Interviewer: The target is the diversity-generating retroelement protein Avd.

Target sequence: MQQFDIPIIHKTYEFYRALHDLQKVIPKMERFTLWQNCENTALQTLAGLLRVGYAPPEKRLEQLASVGINIDMLRVFLRLAVDIKALTPKKCLPLQEKLDEIGRMLGGWIKSLKQK

Starting minibinder: QIKLSIDEQVGMLEGEFPGLSDGLSEKKKRKVVKKFYKKYNKVLRNDIKLRRNQKKLKKYGIKLFKKAKKQ

Co-folded model of the target and the binder:
């Protein structure tokens, strides 16, 4: 698929898979509340990136800003999952590292569009 | 239609490889990014396991930026 030729989309796809793979280790009470929101927000992040890839360059900044809000929400949700002990810090760390990488790639993309 | 400009591609990959493009000219940055995307596309077409490919692509990208700094 040509969308996988864009690294940030591929990394966000893998981020969702990592969240989904951890679903069964999340306690049942948080699985269908907090964790479901994590998975849904990650899917919205992926969908937003896919839409930006089809948008003309002049409309990309606004769409990327919306994606950035979703990434910021995910950072908070992951911290919350650890704070309420729904997920151990050890299992959360790889997710946080991948999300930070995605965020830096998004920031670099946004910066490239502002220098026009 | 799913075309990022070369400068958009540079910005995105600089975020993936923080600090590694510092001191490179824009011409050298574009050269590195073009090489990275060429390998990236080949790896994704010819490999069944995406996670292993991500690690290999990350190592390759670091190597390209370090090599460009020595030139």
């Amino acid at each position: 698929m040509q969308q996988f030729d864009i690294p940030i989309i591929h990394k966000t796809y893998e981020f969702y898979r990592a969240l989904h793979d951890l679903q069964k280790v999340i306690p049942k009470m948080e699985r269908f509340t907090l964790w479901q929101n994590c998975e849904n927000t990650a899917l919205q992040t992926l969908a937003g990136l896919l839409r930006v890839g089809y948008a003309p360059p002049e409309k990309r900044l606004e769409q990327l800003a919306s994606v950035g809000i979703n990434i910021d929400m995910l950072r908070v949700f992951l911290r919350l999952a650890v704070d309420i002990k729904a997920l151990t810090p050890k299992k959360c760390l790889p997710l946080q590292e991948k999300l930070d990488e995605i965020g830096r790639m998004l920031g670099g993309w946004i910066k490239s569009l502002k220098q026009k | 239609q799913i075309k990022l400009s070369i400068d958009e591609q540079v910005g995105m990959l600089e975020g993936e490889f923080p600090g590694l493009s510092d001191g490179l000219s824009e011409k050298k940055k574009r050269k590195v990014v073009k090489k990275f995307y060429k390998k990236y596309n080949k790896v994704l077409r010819n490999d069944i396991k995406l996670r292993r490919n991500q690690k290999k692509l990350k190592k390759y990208g670091i190597k390209l930026f370090k090599k460009a700094k020595k030139q």

Designer: Nothing here is measured; every structure and every effect on binding is a computed prediction.

Interviewer: The first round combines K3P, E8D and L50F in the binder. What happens?

Designer: Computed binding goes down. Neither version has a reliable placement on the target, so contacts cannot explain the drop. The starting design remains the incumbent, the best so far.

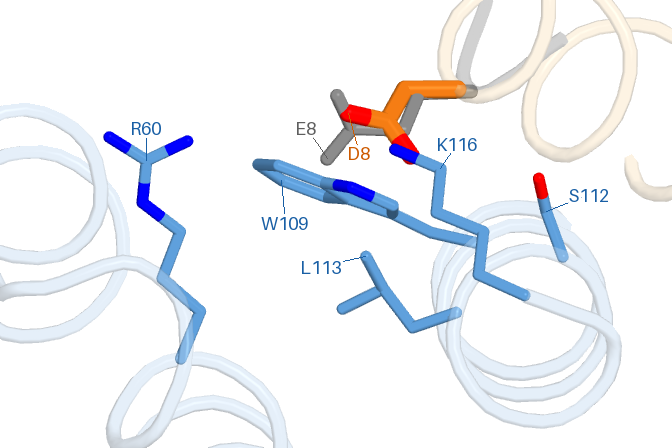
E8D near target Arg60, Trp109 and Lys116, with the old side chain gray, the new one orange and target residues blue. Dashes in these pictures mark polar contacts in a single prediction; the text counts only contacts that most of the models share.

Interviewer: What about E16Q?

Designer: It is predicted to be harmless, but no help. Removing this charge from helix 1 leaves the binding mode unresolved, and the incumbent stays.

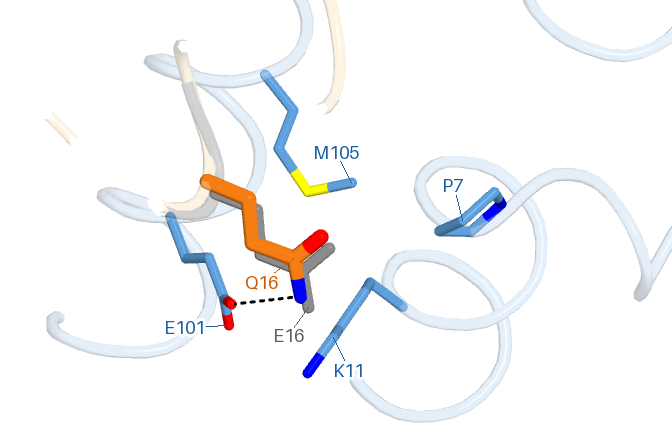
E16Q with target Lys11, Glu101 and Met105.

Interviewer: And L44V, in helix 2?

Designer: Computed binding holds level. The smaller side chain brings no trustworthy pose either, so Leu44 remains.

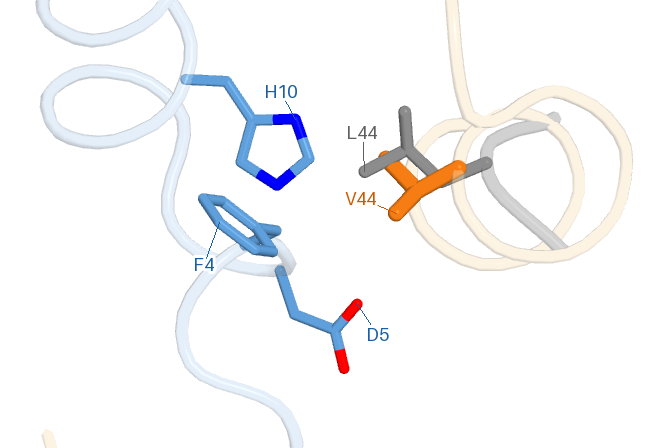
L44V with target Phe4, Asp5 and His10.

Interviewer: Next come I2L, E16F and F36Y together.

Designer: They are expected to make little difference. Despite new aromatic groups in helices 1 and 2, the placement is still uncertain, and none is kept.

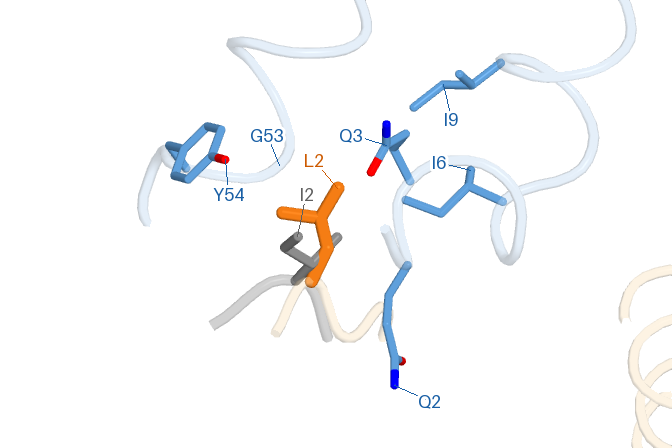
I2L with target Ile6, Ile9 and Gly53.

Interviewer: What does R52Y do?

Designer: Computed binding goes up, making this the incumbent. The binder now has a credible pose, yet Tyr52, in helix 3, makes no consistent contact with Avd. Trading a positive charge for a ring may act indirectly; the contacts don't say how.

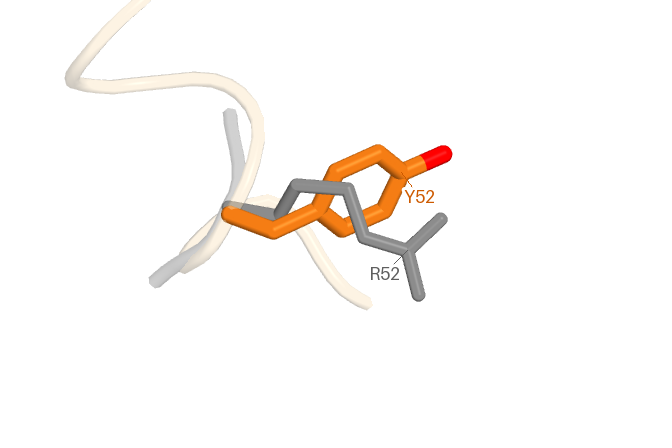
R52Y, with no target residue close enough to draw.

Interviewer: How does M12L fare?

Designer: It is predicted to be neutral and is set aside. The binder's Met12, in helix 1, lies against target Ile6, Ile8, Met105 and Trp109. Leucine keeps all but Ile6, which binder Tyr40 picks up. Either nonpolar side chain seems to suit this greasy patch.

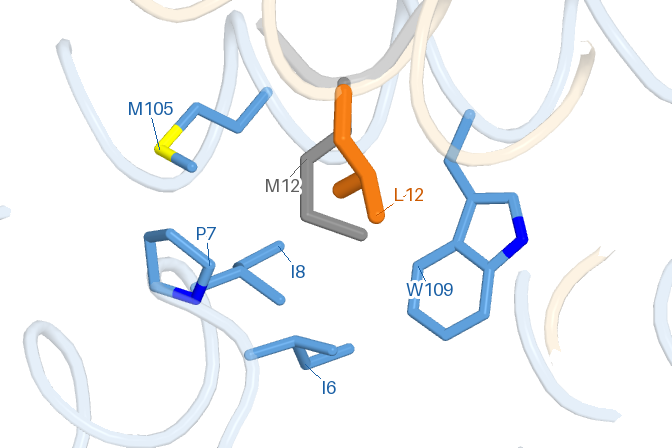
M12L with target Ile6, Ile8, Met105 and Trp109.

Interviewer: And A68L, in helix 4?

Designer: Computed binding barely moves. Neither side chain engages the target, so the added bulk is not retained.

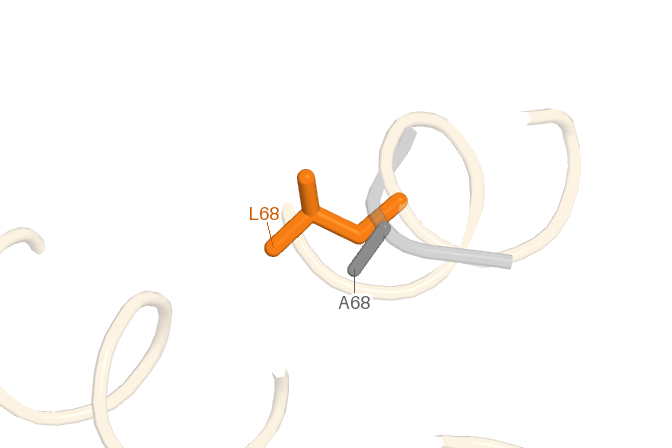
A68L, with no target residue within drawing range.

Interviewer: What comes of Y40E?

Designer: It is expected to hurt. The binder's Tyr40, in helix 2, rests against target Phe4, Asp5 and Pro7 and hydrogen-bonds to the Phe4 backbone. With glutamate, the pose becomes unreliable. Losing the ring and putting a negative charge near Asp5 are both plausible causes. Tyr40 stays.

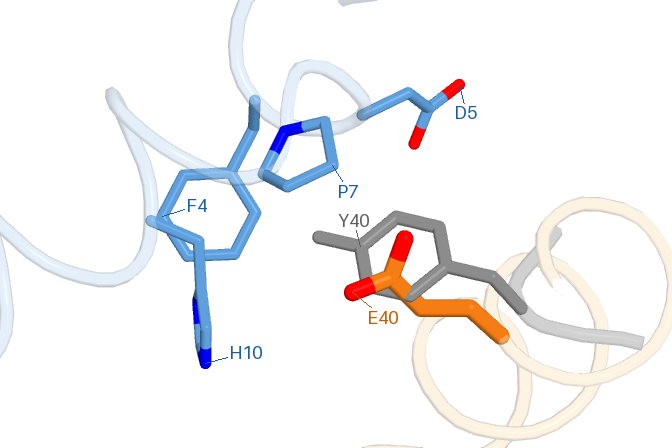
Y40E with target Phe4, Asp5 and Pro7.

Interviewer: Now M12L is combined with V33A and K66N.

Designer: The combination is predicted to be helpful, and all three enter the incumbent. Leu12 sits on target Ile8, Met105 and Trp109, while binder Tyr40 gains target Ile6 and binder Leu44 reaches target Gln2. Positions 33 and 66 have no lasting target contact before or after. Since M12L alone was neutral, the other mutations probably contribute, though their roles cannot be separated.

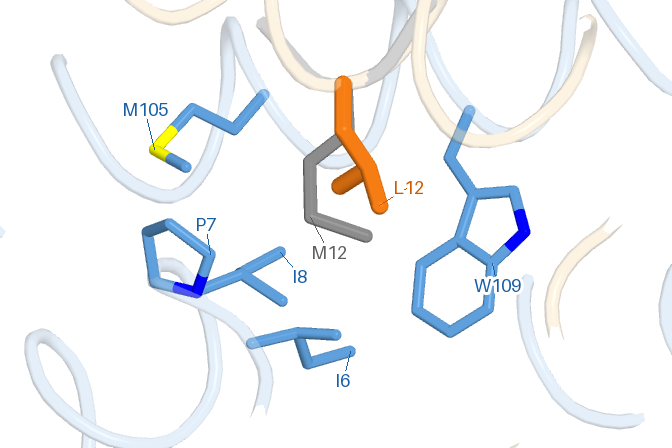
M12L with target Ile8, Met105 and Trp109.

Interviewer: What about G11F, L12Y and P18I?

Designer: Computed binding goes down sharply, and they are discarded. In the incumbent, Gly11 just grazes target Met105, Gly108, Trp109 and Ser112, Leu12 occupies the nonpolar patch, and loop residue Pro18 leans on target Arg104. The variant has no dependable pose. Two large rings may crowd helix 1 off the target, but no single mutation can be blamed.

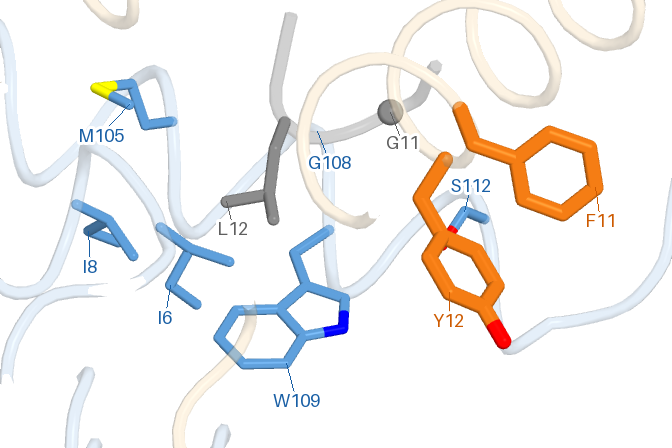
L12Y and G11F laid onto the earlier design's pose, with target Ile8, Met105, Gly108 and Trp109.

Interviewer: And I48P, in helix 3?

Designer: Computed binding goes up by a large margin, giving a new incumbent. Neither residue holds a contact with Avd, but the interface shifts. Binder Leu44 now packs against target Pro7 and His10, and the backbone of binder Arg51 hydrogen-bonds to His10. Meanwhile binder Pro18 leaves target Arg104, and binder Tyr40 gives up target Asp5 and the Phe4 hydrogen bond. Proline restricts the backbone, so it may set the neighbouring residues in a better position.

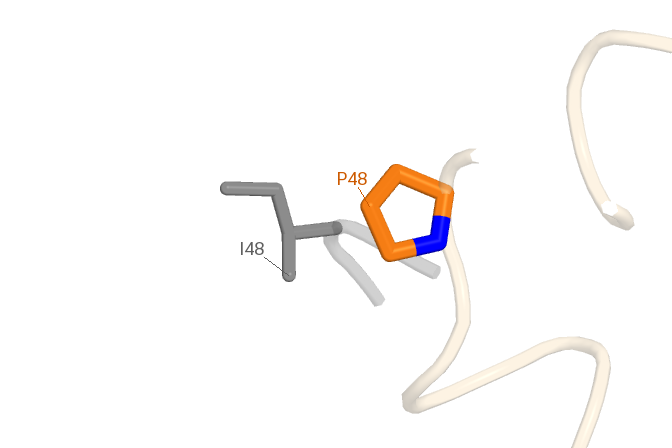
I48P, with no target residue near enough to show.

Interviewer: What follows from L44I, Y52R and Q54P?

Designer: Together they are predicted to be neutral, so the incumbent stands. Binder Ile44 keeps target His10 but loses Pro7. Binder Tyr52 by now lies against target Glu14 and Arg17; arginine does too, forming a salt bridge with Glu14 but bringing like charge near Arg17. In helix 4, Pro54 gives up Gln54's hydrogen bonds to target His10 and Lys11 and only brushes Lys98. Gains and losses may cancel.

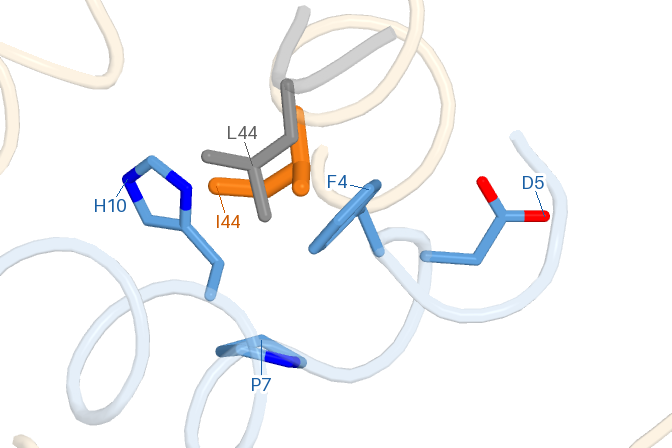
L44I with target Pro7 and His10.

Interviewer: How about L13F?

Designer: It is expected neither to help nor to hurt. This helix 1 position makes no stable target contact with either side chain, and leucine stays.

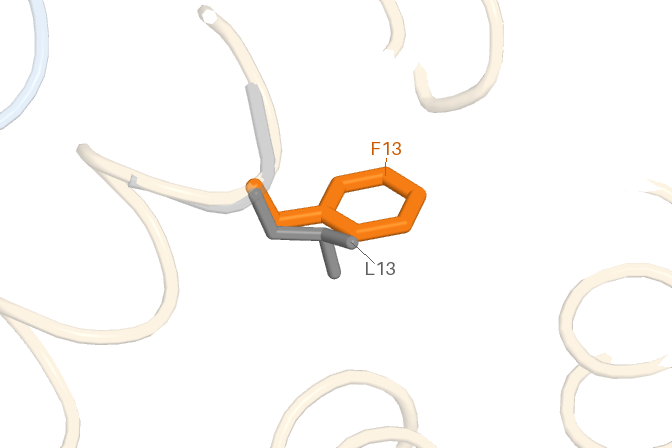
L13F, with no target residue close enough to draw.

Interviewer: And the charge reversal E26K?

Designer: Computed binding is essentially unchanged. Binder Glu26, in helix 2, is clear of the target, and lysine only skims target Lys116, apparently too lightly to matter. It is not kept.

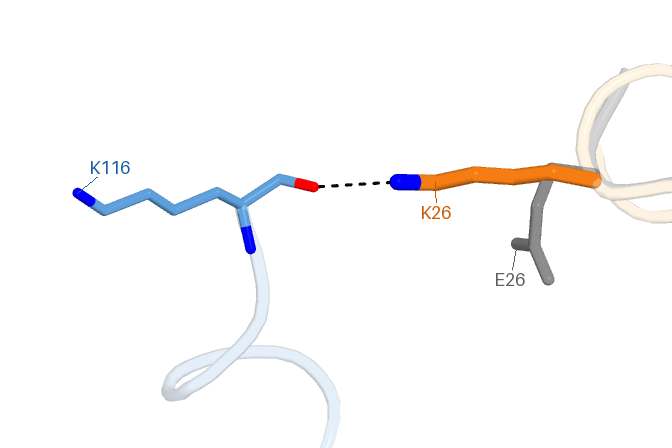
E26K with target Lys116.

Interviewer: What does E8D do by itself?

Designer: It is predicted to be very harmful. The binder's Glu8, in helix 1, packs against target Arg60, Trp109 and Leu113, with a salt bridge to Arg60 and a hydrogen bond to Trp109. Aspartate keeps that salt bridge, still touches Trp109, and adds a salt bridge to Lys116 and a hydrogen bond to Ser112. But it loses the Trp109 hydrogen bond and the packing on Arg60 and Leu113. Glutamate's extra carbon seems to give a fit that charge alone cannot replace, so Glu8 stays.

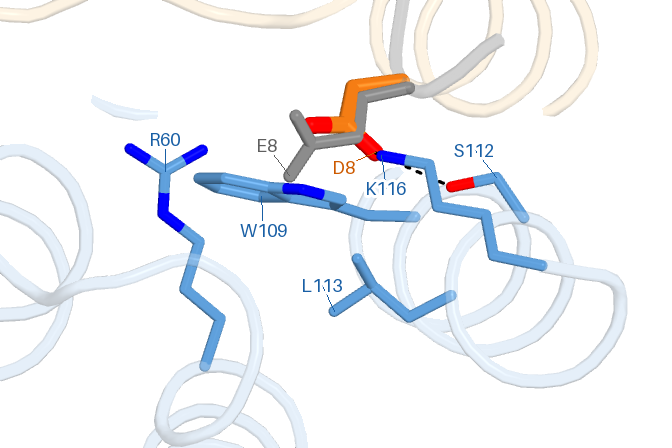
E8D with target Arg60, Trp109, Ser112, Leu113 and Lys116.

Interviewer: What about Q54A?

Designer: It is expected to help, and joins the incumbent. Alanine drops the glutamine's hydrogen bonds to target His10 and Lys11 and has only a glancing contact with Lys98, so the contacts don't explain the gain. Perhaps those bonds did not repay the cost of pulling a flexible polar group out of water, or alanine steadies the helix.

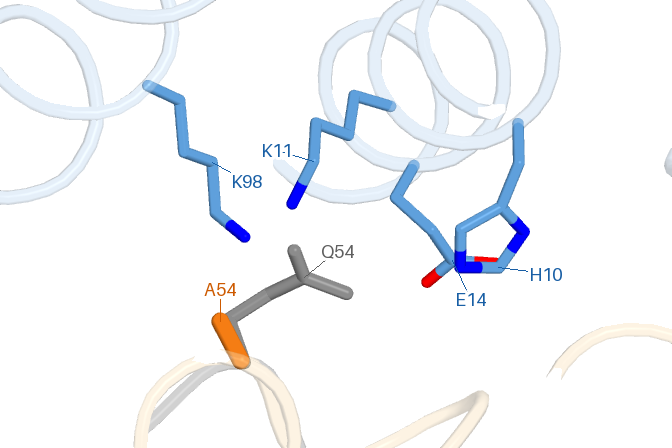
Q54A with target His10, Lys11, Glu14 and Lys98.

Interviewer: Then L13F, E26K and A54S come together.

Designer: Computed binding goes down, so none is carried forward. Binder Phe13 stays clear of Avd, Lys26 grazes target Lys116, and Ser54, like alanine, just reaches target Lys98. L13F and E26K were each neutral on the previous incumbent, which casts suspicion on serine, a poorer helix former, but this round does not isolate it.

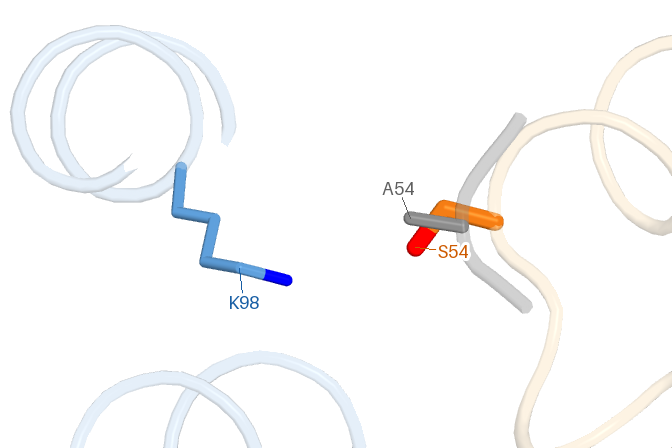
A54S with target Lys98.

Interviewer: And L4F?

Designer: It is predicted to be harmful. The binder's Leu4, in the opening loop, nestles against target Ile6 and Trp109. Phenylalanine keeps both and adds Gly53 and Arg60, but binder Tyr52 loses its packing on target Glu14. The larger ring may nudge the binder out of position, so Leu4 stays.

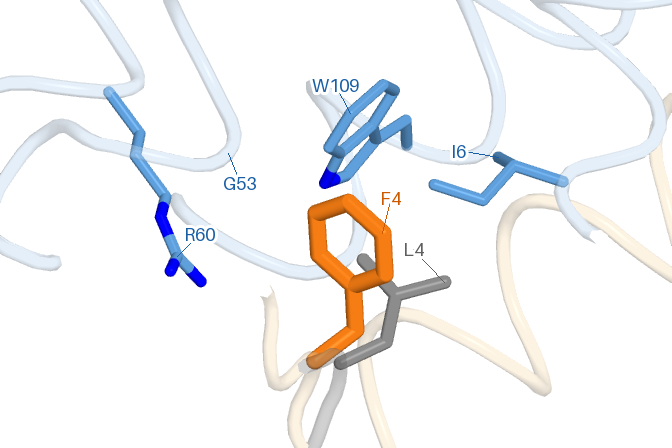
L4F with target Ile6, Gly53, Arg60 and Trp109.

Interviewer: Which design is best overall?

Designer: The one carrying M12L, V33A, I48P, R52Y, Q54A and K66N. Its computed binding is far above the start's, and its interface is confidently modelled.

Final sequence: QIKLSIDEQVGLLEGEFPGLSDGLSEKKKRKVAKKFYKKYNKVLRNDPKLRYNAKKLKKYGIKLFNKAKKQ

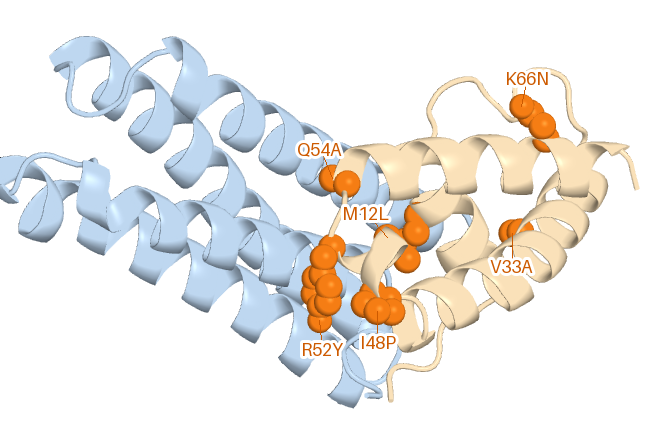
The whole final complex, with the target pale blue, the binder pale orange and side chains that differ from the start as orange spheres.

Interviewer: So what does Avd want from a binder?

Designer: The predictions favor glutamate at binder position 8, long enough to reach both target Arg60 and Trp109, with medium nonpolar side chains nearby: leucine at 4 on target Ile6 and Trp109, and leucine or methionine at 12 on target Ile8, Met105 and Trp109.

They also favor binder Tyr40 and Leu44 around target Pro7 and His10, Tyr52 against target Glu14, proline at binder position 48 and alanine at 54. In the final model, binder Glu16 and Arg45 add salt bridges to target Lys11 and Asp5, respectively, though neither is shown to be essential.

The predictions argue against shortening binder Glu8, putting an acid at 40, enlarging Leu4 to a ring and, less certainly, crowding positions 11 and 12 with aromatics. Extra contacts do not guarantee better computed binding, and a residue that never touches Avd can still matter greatly.